# Substitutions in a minibinder against a bacterial ABC transporter related protein

A strand phenylalanine, among leucines, isoleucines and charged residues, marks the site studied here on a bacterial ABC transporter related protein. The binder is a helical miniprotein of 69 residues. All structures and changes in binding described here are predicted, not measured.

Target sequence, possibly one domain of the protein: MIKAKELKFRYHEGDFALEIEALQIGSGEKIAITGPSGCGKTTLLNLLAGILLPSSGTIEVDGIDVSALEREDRQDYRALKMGLVFQEFELLNYLSLSDNILLPYRISPVLEIDDAVRERADKLIDTVGLIGKQNRTPRHLSQGERQRIAVCRALITQPSVIFGDEPTGNLDPANRDHVLETMWNYSEQNGAAIVIVTHDHAILNRFDRSIDIRELIQ

Starting binder: MTREELLRQFIEGIVETLQKLLDRDLYDQARARFRRSLRAIEFYFPDVPDEEIDEIFRELGIDPEKLRR

Predicted starting complex, target first:
Amino acid sequence: MIKAKELKFRYHEGDFALEIEALQIGSGEKIAITGPSGCGKTTLLNLLAGILLPSSGTIEVDGIDVSALEREDRQDYRALKMGLVFQEFELLNYLSLSDNILLPYRISPVLEIDDAVRERADKLIDTVGLIGKQNRTPRHLSQGERQRIAVCRALITQPSVIFGDEPTGNLDPANRDHVLETMWNYSEQNGAAIVIVTHDHAILNRFDRSIDIRELIQ
Amino acid sequence: MTREELLRQFIEGIVETLQKLLDRDLYDQARARFRRSLRAIEFYFPDVPDEEIDEIFRELGIDPEKLRR
Repeated sequence: MIKAKELKFRYHEGDFALEIEALQIGSGEKIAITGPSGCGKTTLLNLLAGILLPSSGTIEVDGIDVSALEREDRQDYRALKMGLVFQEFELLNYLSLSDNILLPYRISPVLEIDDAVRERADKLIDTVGLIGKQNRTPRHLSQGERQRIAVCRALITQPSVIFGDEPTGNLDPANRDHVLETMWNYSEQNGAAIVIVTHDHAILNRFDRSIDIRELIQ
Repeated sequence: MTREELLRQFIEGIVETLQKLLDRDLYDQARARFRRSLRAIEFYFPDVPDEEIDEIFRELGIDPEKLRR
């Protein structure tokens, strides 16, 4: 699913540099990336998602070298193939839950909303236990409910890879488990890889493997 | 609703959160939250230049340069 080779990355400013000889993630594989704050976990996630471009080396996602794509093609590939779950939910407070879930279809030129997409959004809301709330806004939801909607938004495009940046960091154990179960069930049914950056050791046994980023960096 | 209106509403939600942290003098938390929120903006609105993003923050009362490293 993901193959990264001879990655080098440096921000334009500062001393941070990331060098990774090799990283491979299989289809349906669930990976935790761990390590101390500031060691580059989020930077690696953004490189694999094609948000950041490596200085050198290659990143292949679902058979496509995304590091070799032109910027517009890379943006389109992210919209089609990738879902991202953020620690802070990043929901639009004035949009309904349905409209939040459908956000990728409203903003990307390569995605079109049709009746099948709308039905899929309704099924996702049902799957996360929020049936009948689709017309509410996020302002009245708990943190756990907000994150379940953020997960639905990440899944609506039927991605091949799901990235999480501390996706359970603000959640109690029961809501954490619900969010992870939703992501895991999607992966089992669709063969999607899951890559989660986390410092929460309590969830590491849920993953197929965990990788301390300090072991990847040279 | 236009893409531009969606972007502005996205940033409005971020500003609400940042303003709560700044009102409590939690500047390090506000900076960290701002950086995480910029990643979300890049994911959904990757074609919008940084200066346009920054201008929307300024219009909403947040100086992005004070929150950057």

Each variant is compared with the reference, the best design so far, beginning with the starting binder. Substitutions are always in the binder.

## E42H

Problem: What happens when histidine replaces glutamate 42 in helix 2?

Solution: The predicted effect is neutral, and the reference stands. E42 only grazes target I51 and R78, and histidine makes no lasting contact, so there seems little to lose or gain.

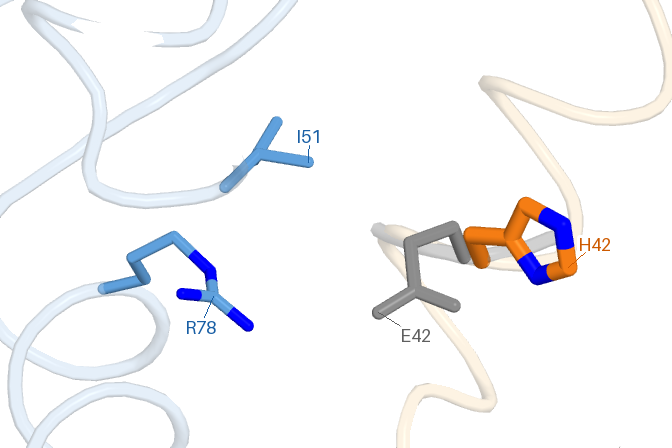
E42H beside target I51 and R78, with the old side chain gray, the new one orange and target residues blue. Each close-up shows one of several predicted models, with close polar atoms joined by dashes; the discussion ignores those that don't recur across predictions.

## L6Y

Problem: How does tyrosine compare with leucine at position 6 in helix 1?

Solution: L6Y is expected to help and enters the reference. Tyrosine keeps leucine's contacts with target L95, L103 and R106 and adds I107, although binder M1 leaves L95. The larger ring probably covers this mostly nonpolar patch more fully.

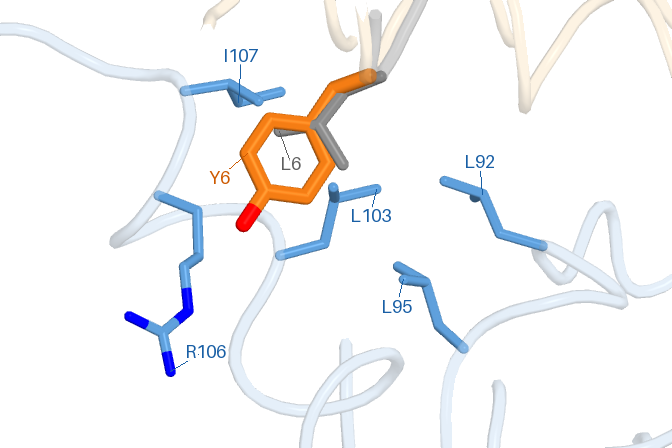
L6Y with target L92, L95, L103, R106 and I107.

## F43L

Problem: What follows from exchanging phenylalanine 43 in helix 2 for leucine?

Solution: The predicted effect is strongly negative, so F43 stays. Its ring lies against target G83, L84 and F86, whereas the variant cannot be placed reliably. Leucine may be too small to cover this strand surface.

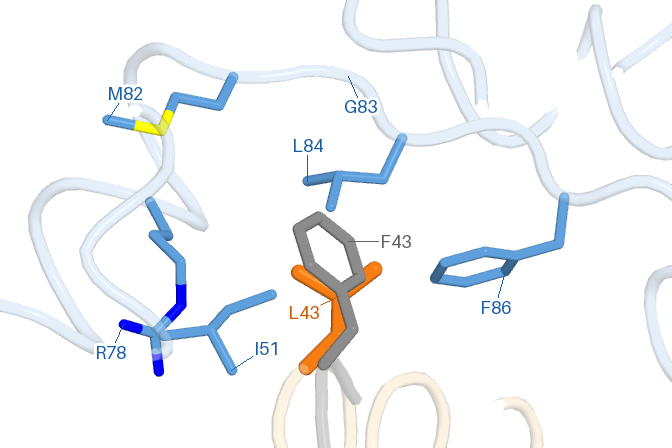
F43L with target I51, R78, M82, G83, L84 and F86.

## F10L

Problem: What does the same exchange do at position 10 in helix 1?

Solution: F10L is predicted to stabilize the complex and is carried forward. Leucine retains target E90 and L92 but loses L103. Elsewhere, binder E12 gains target Y94, and binder F43 gains target I51 and R78. Less bulk here may let both helices settle differently.

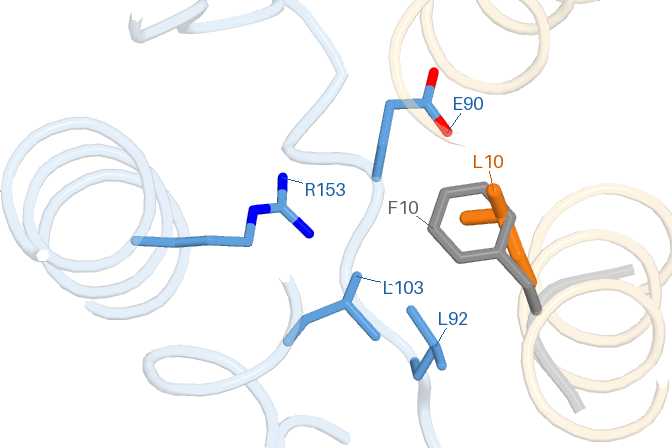
F10L with target E90, L92, L103 and R153.

## Y6L

Problem: With L10 in place, what if position 6 returns to leucine?

Solution: The reversal is expected to hurt, and Y6 remains. Leucine keeps target L95 and L103 and picks up L92, but gives up R106 and I107. Other contacts also rearrange, yet both comparisons at this position suggest that tyrosine's reach matters.

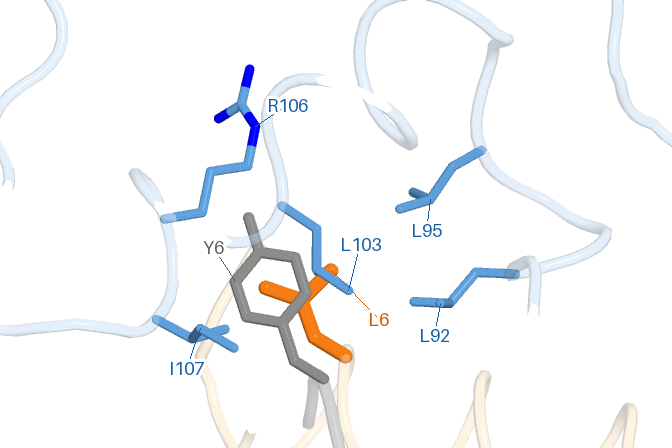
Y6L with target L92, L95, L103, R106 and I107.

## D47G

Problem: What is the effect of glycine in place of aspartate 47, in the loop after helix 2?

Solution: Predicted binding is about the same, so the reference keeps D47. A backbone hydrogen bond to target R71 gives way to faint contact with R71 and Q75. That bond may contribute little, or shifts elsewhere may offset its loss.

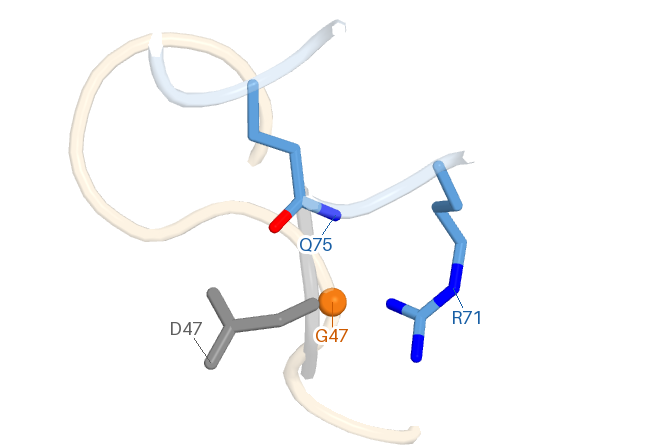
D47G near target R71 and Q75.

## F45N

Problem: How does asparagine fare in place of phenylalanine 45, at the end of helix 2?

Solution: F45N is predicted to destabilize the complex severely and is dropped. Phenylalanine rests on target I107, while asparagine meets Q75 and hydrogen-bonds to D76. The binder shifts, and its Y6 loses target L103 and I107. The new polar bond apparently cannot repay the lost nonpolar packing.

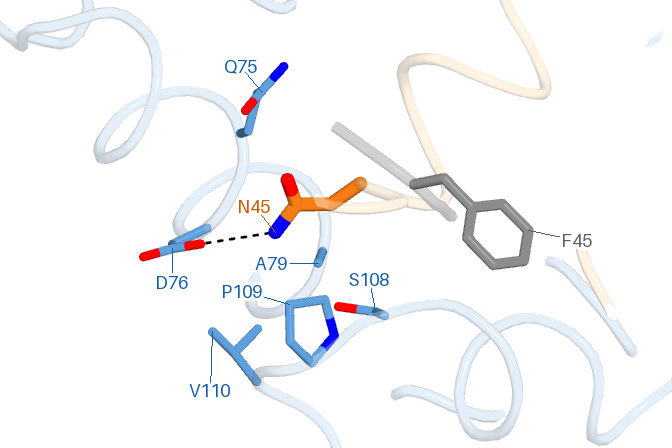
F45N near target Q75, D76 and A79, with the old binder laid onto the new pose.

## A40R

Problem: What happens when alanine 40 in helix 2 becomes arginine?

Solution: A40R is expected to hurt badly, and alanine stays. Its methyl group sits against target F86 and E90, and with arginine no dependable bound arrangement emerges. There is probably too little room, even for a positive side chain near an acidic one.

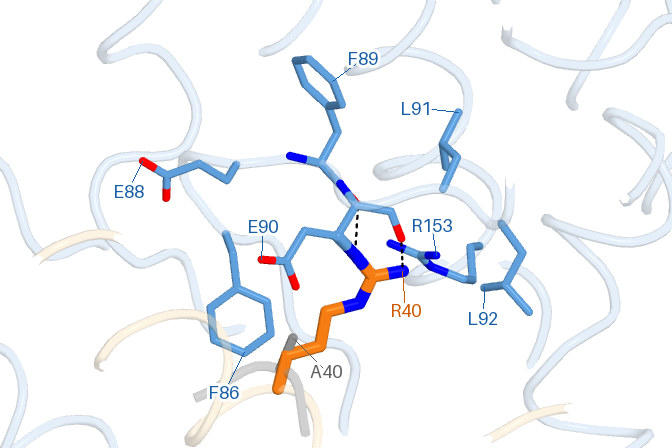
A40R with target F86, E88, E90 and R153.

## Y44E

Problem: What does glutamate do in place of tyrosine 44 in helix 2?

Solution: The predicted effect is sharply negative, leaving the reference unchanged. Tyrosine contacts target F86, I107 and R153 and hydrogen-bonds to R153. The variant has no convincing placement. Glutamate could in principle pair with arginine, but it likely puts a charge where a ring is needed.

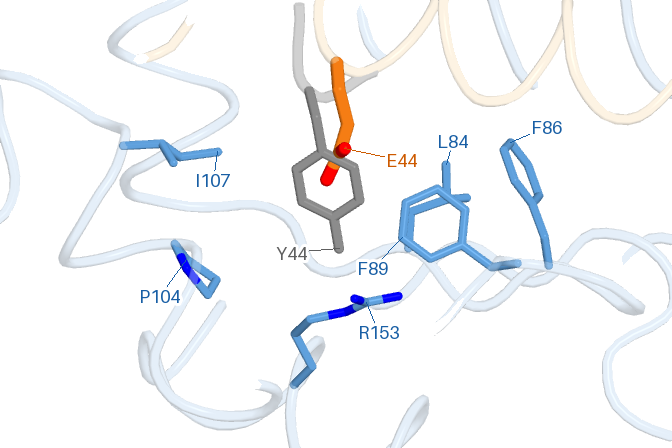
Y44E with target F86, P104, I107 and R153.

## Q9M

Problem: How does methionine compare with glutamine at position 9 in helix 1?

Solution: No clear change is predicted, and Q9 is retained. Glutamine touches target L92, while methionine also reaches Y94 and L95. The contacts do not explain why this wider packing brings no benefit.

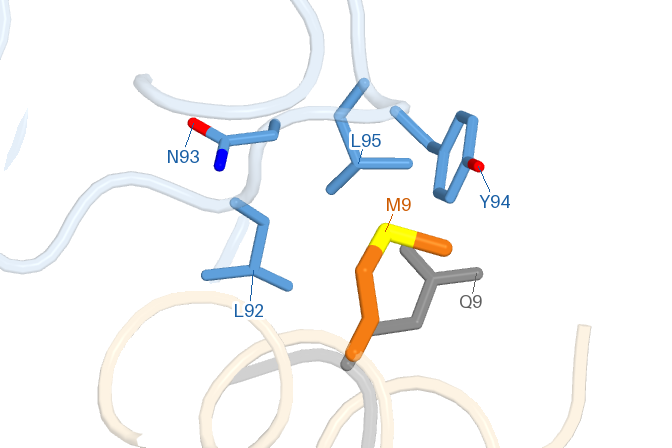
Q9M with target L92, N93, Y94 and L95.

## F43L with L10 present

Problem: How does F43L fare now that the reference carries L10?

Solution: It is again expected to hurt greatly and is not kept. Leucine holds target L84 and F86 but misses I51 and R78, which phenylalanine reaches. The ring appears to bridge these two parts of the site.

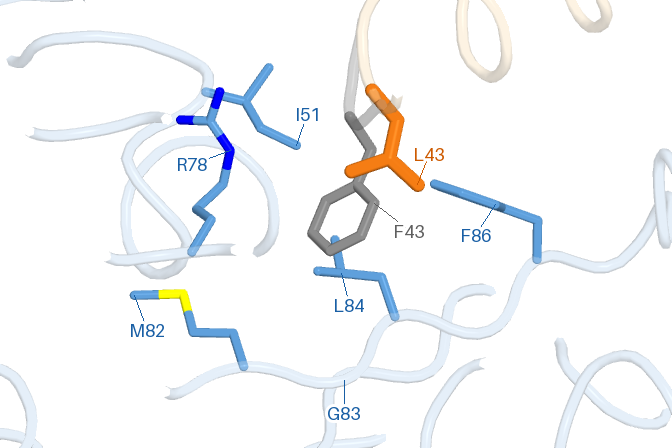
F43L with target I51, R78, L84 and F86.

## R33N

Problem: What results from changing arginine 33 in helix 2 to asparagine?

Solution: R33N is predicted to destabilize the complex greatly, so R33 stays. Arginine forms salt bridges with target E88 and E90, and the variant's position on the target is uncertain. Short, neutral asparagine presumably lacks the reach and charge for this acidic loop.

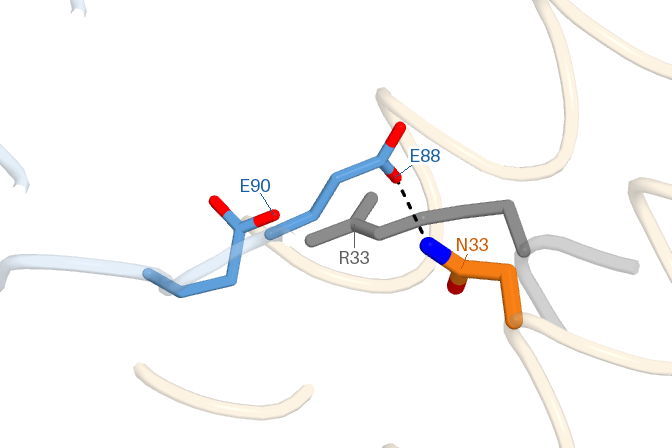
R33N facing target E88 and E90.

## Q9F+Y44Q+P46Q

Problem: What is the combined effect of Q9F in helix 1, Y44Q in helix 2 and P46Q in the following loop?

Solution: The predicted effect is negative, and none is adopted. Position 9 trades target L92 for Y94 and L95. Binder Q44 keeps target I107 and gains a backbone hydrogen bond to Q75, but loses F86 and R153. Binder Q46 merely brushes target I51 and R78, where proline contacts Q75 and R78 and bonds through its backbone to R71. The binder also shifts. Losing the ring at 44 is a plausible cause, but the substitutions are not separated.

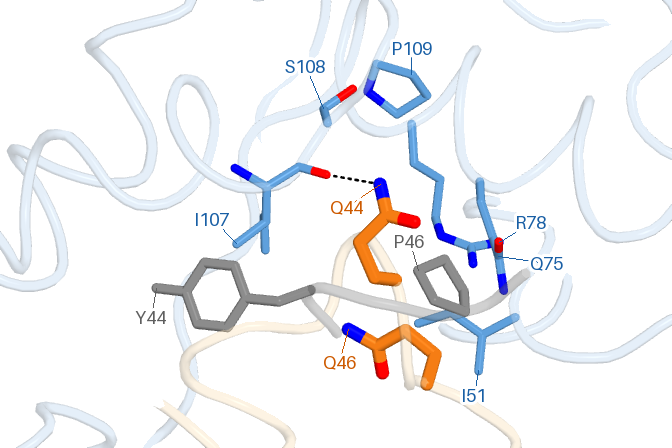
Y44Q+P46Q near target I51, Q75, R78 and I107, with the old binder laid onto the new pose.

## R39P

Problem: What happens when proline replaces arginine 39 within helix 2?

Solution: The predicted effect is positive, and R39P joins the reference. Arginine lies against target T42 and F86, whereas proline only skims N46, I51 and F86. Binder Y6 gains target L92, while binder S37 loses its hydrogen bond to target E90. These contacts offer no clear explanation, especially as proline often disrupts helices.

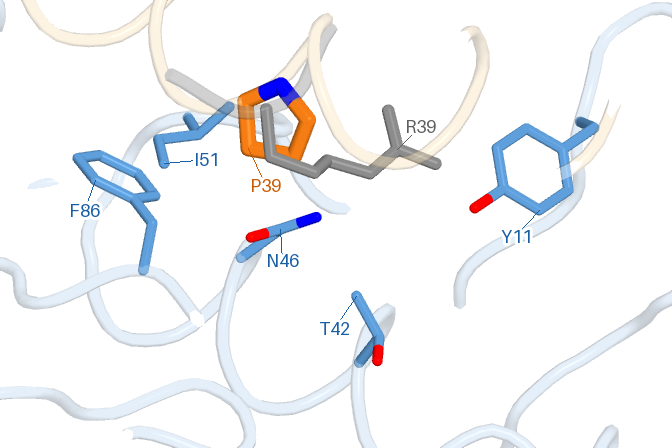
R39P with target T42, N46, I51 and F86.

## Y44F

Problem: What does Y44F, which removes only the hydroxyl, do?

Solution: The predicted effect is neutral, and the reference is unchanged. Phenylalanine loses the hydrogen bond to target R153, but still lies against F86, I107 and R153 and adds L103. The ring seems to matter more than the hydroxyl.

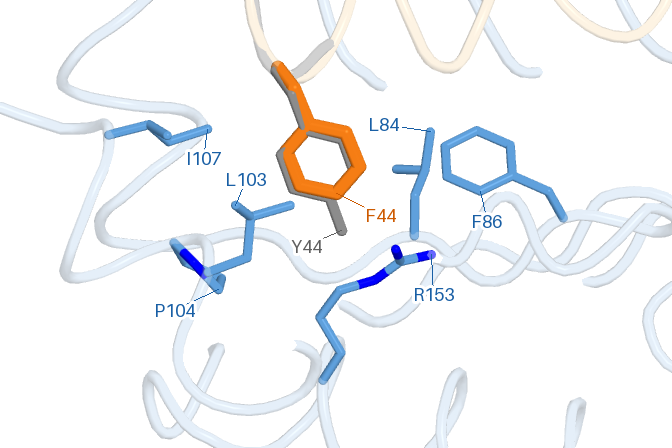
Y44F with target F86, L103, I107 and R153.

## Y44F+P46G+D50Q

Problem: What if Y44F comes with P46G in the loop and D50Q in helix 3?

Solution: The combination is predicted to stabilize the complex and becomes the reference. F44 packs as in the single variant and adds a backbone hydrogen bond to target Q75. G46 keeps proline's backbone bond to target R71 and replaces its packing on Q75 with another. Neither residue at 50 steadily touches the target. Binder P39 now settles against target N46 and I51, and binder E42 gains a backbone bond to target R78. Glycine's flexibility may ease this fit, but no single substitution can be credited.

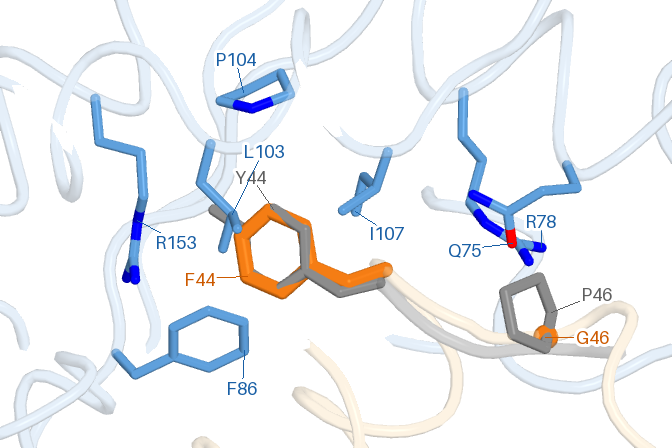
Y44F+P46G with target Q75, R78, F86, L103, I107 and R153.

## The best design and what the target favors

The best design carries L6Y+F10L+R39P+Y44F+P46G+D50Q and is predicted to bind far better than the start.

Final binder: MTREEYLRQLIEGIVETLQKLLDRDLYDQARARFRRSLPAIEFFFGDVPQEEIDEIFRELGIDPEKLRR

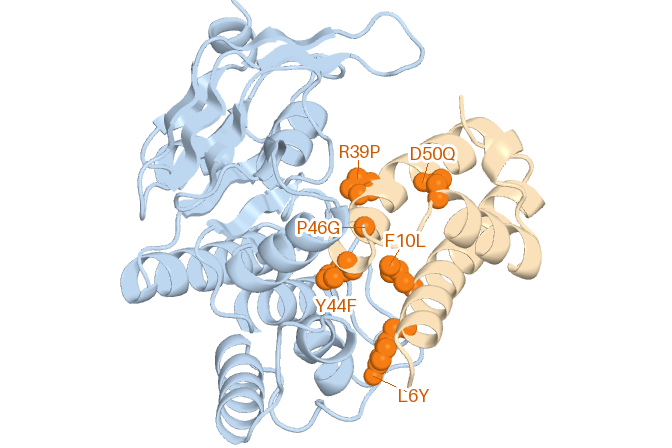
The final complex, with the target pale blue, the binder pale orange and side chains that differ from the start as orange spheres.

The predictions favor an aromatic cluster ending binder helix 2: F43 spanning target I51, R78 and the M82–F86 stretch, phenylalanine or tyrosine at 44 against target F86, I107 and R153, and F45 on target I107. They also favor a small residue at binder position 40 and arginine at 33, facing target E88 and E90.

In helix 1, tyrosine at 6 suits the target patch of L95, L103, R106 and I107, while leucine is preferred to phenylalanine at 10. Proline is favored over arginine at 39, and glycine at 46 has support only in combination. The single substitutions tried at 9, 42 and 47 make little difference.

The predictions argue against shrinking the rings at 6 and 43, replacing those at 44 and 45 with polar, nonaromatic side chains, crowding position 40, and removing the long, positive side chain at 33.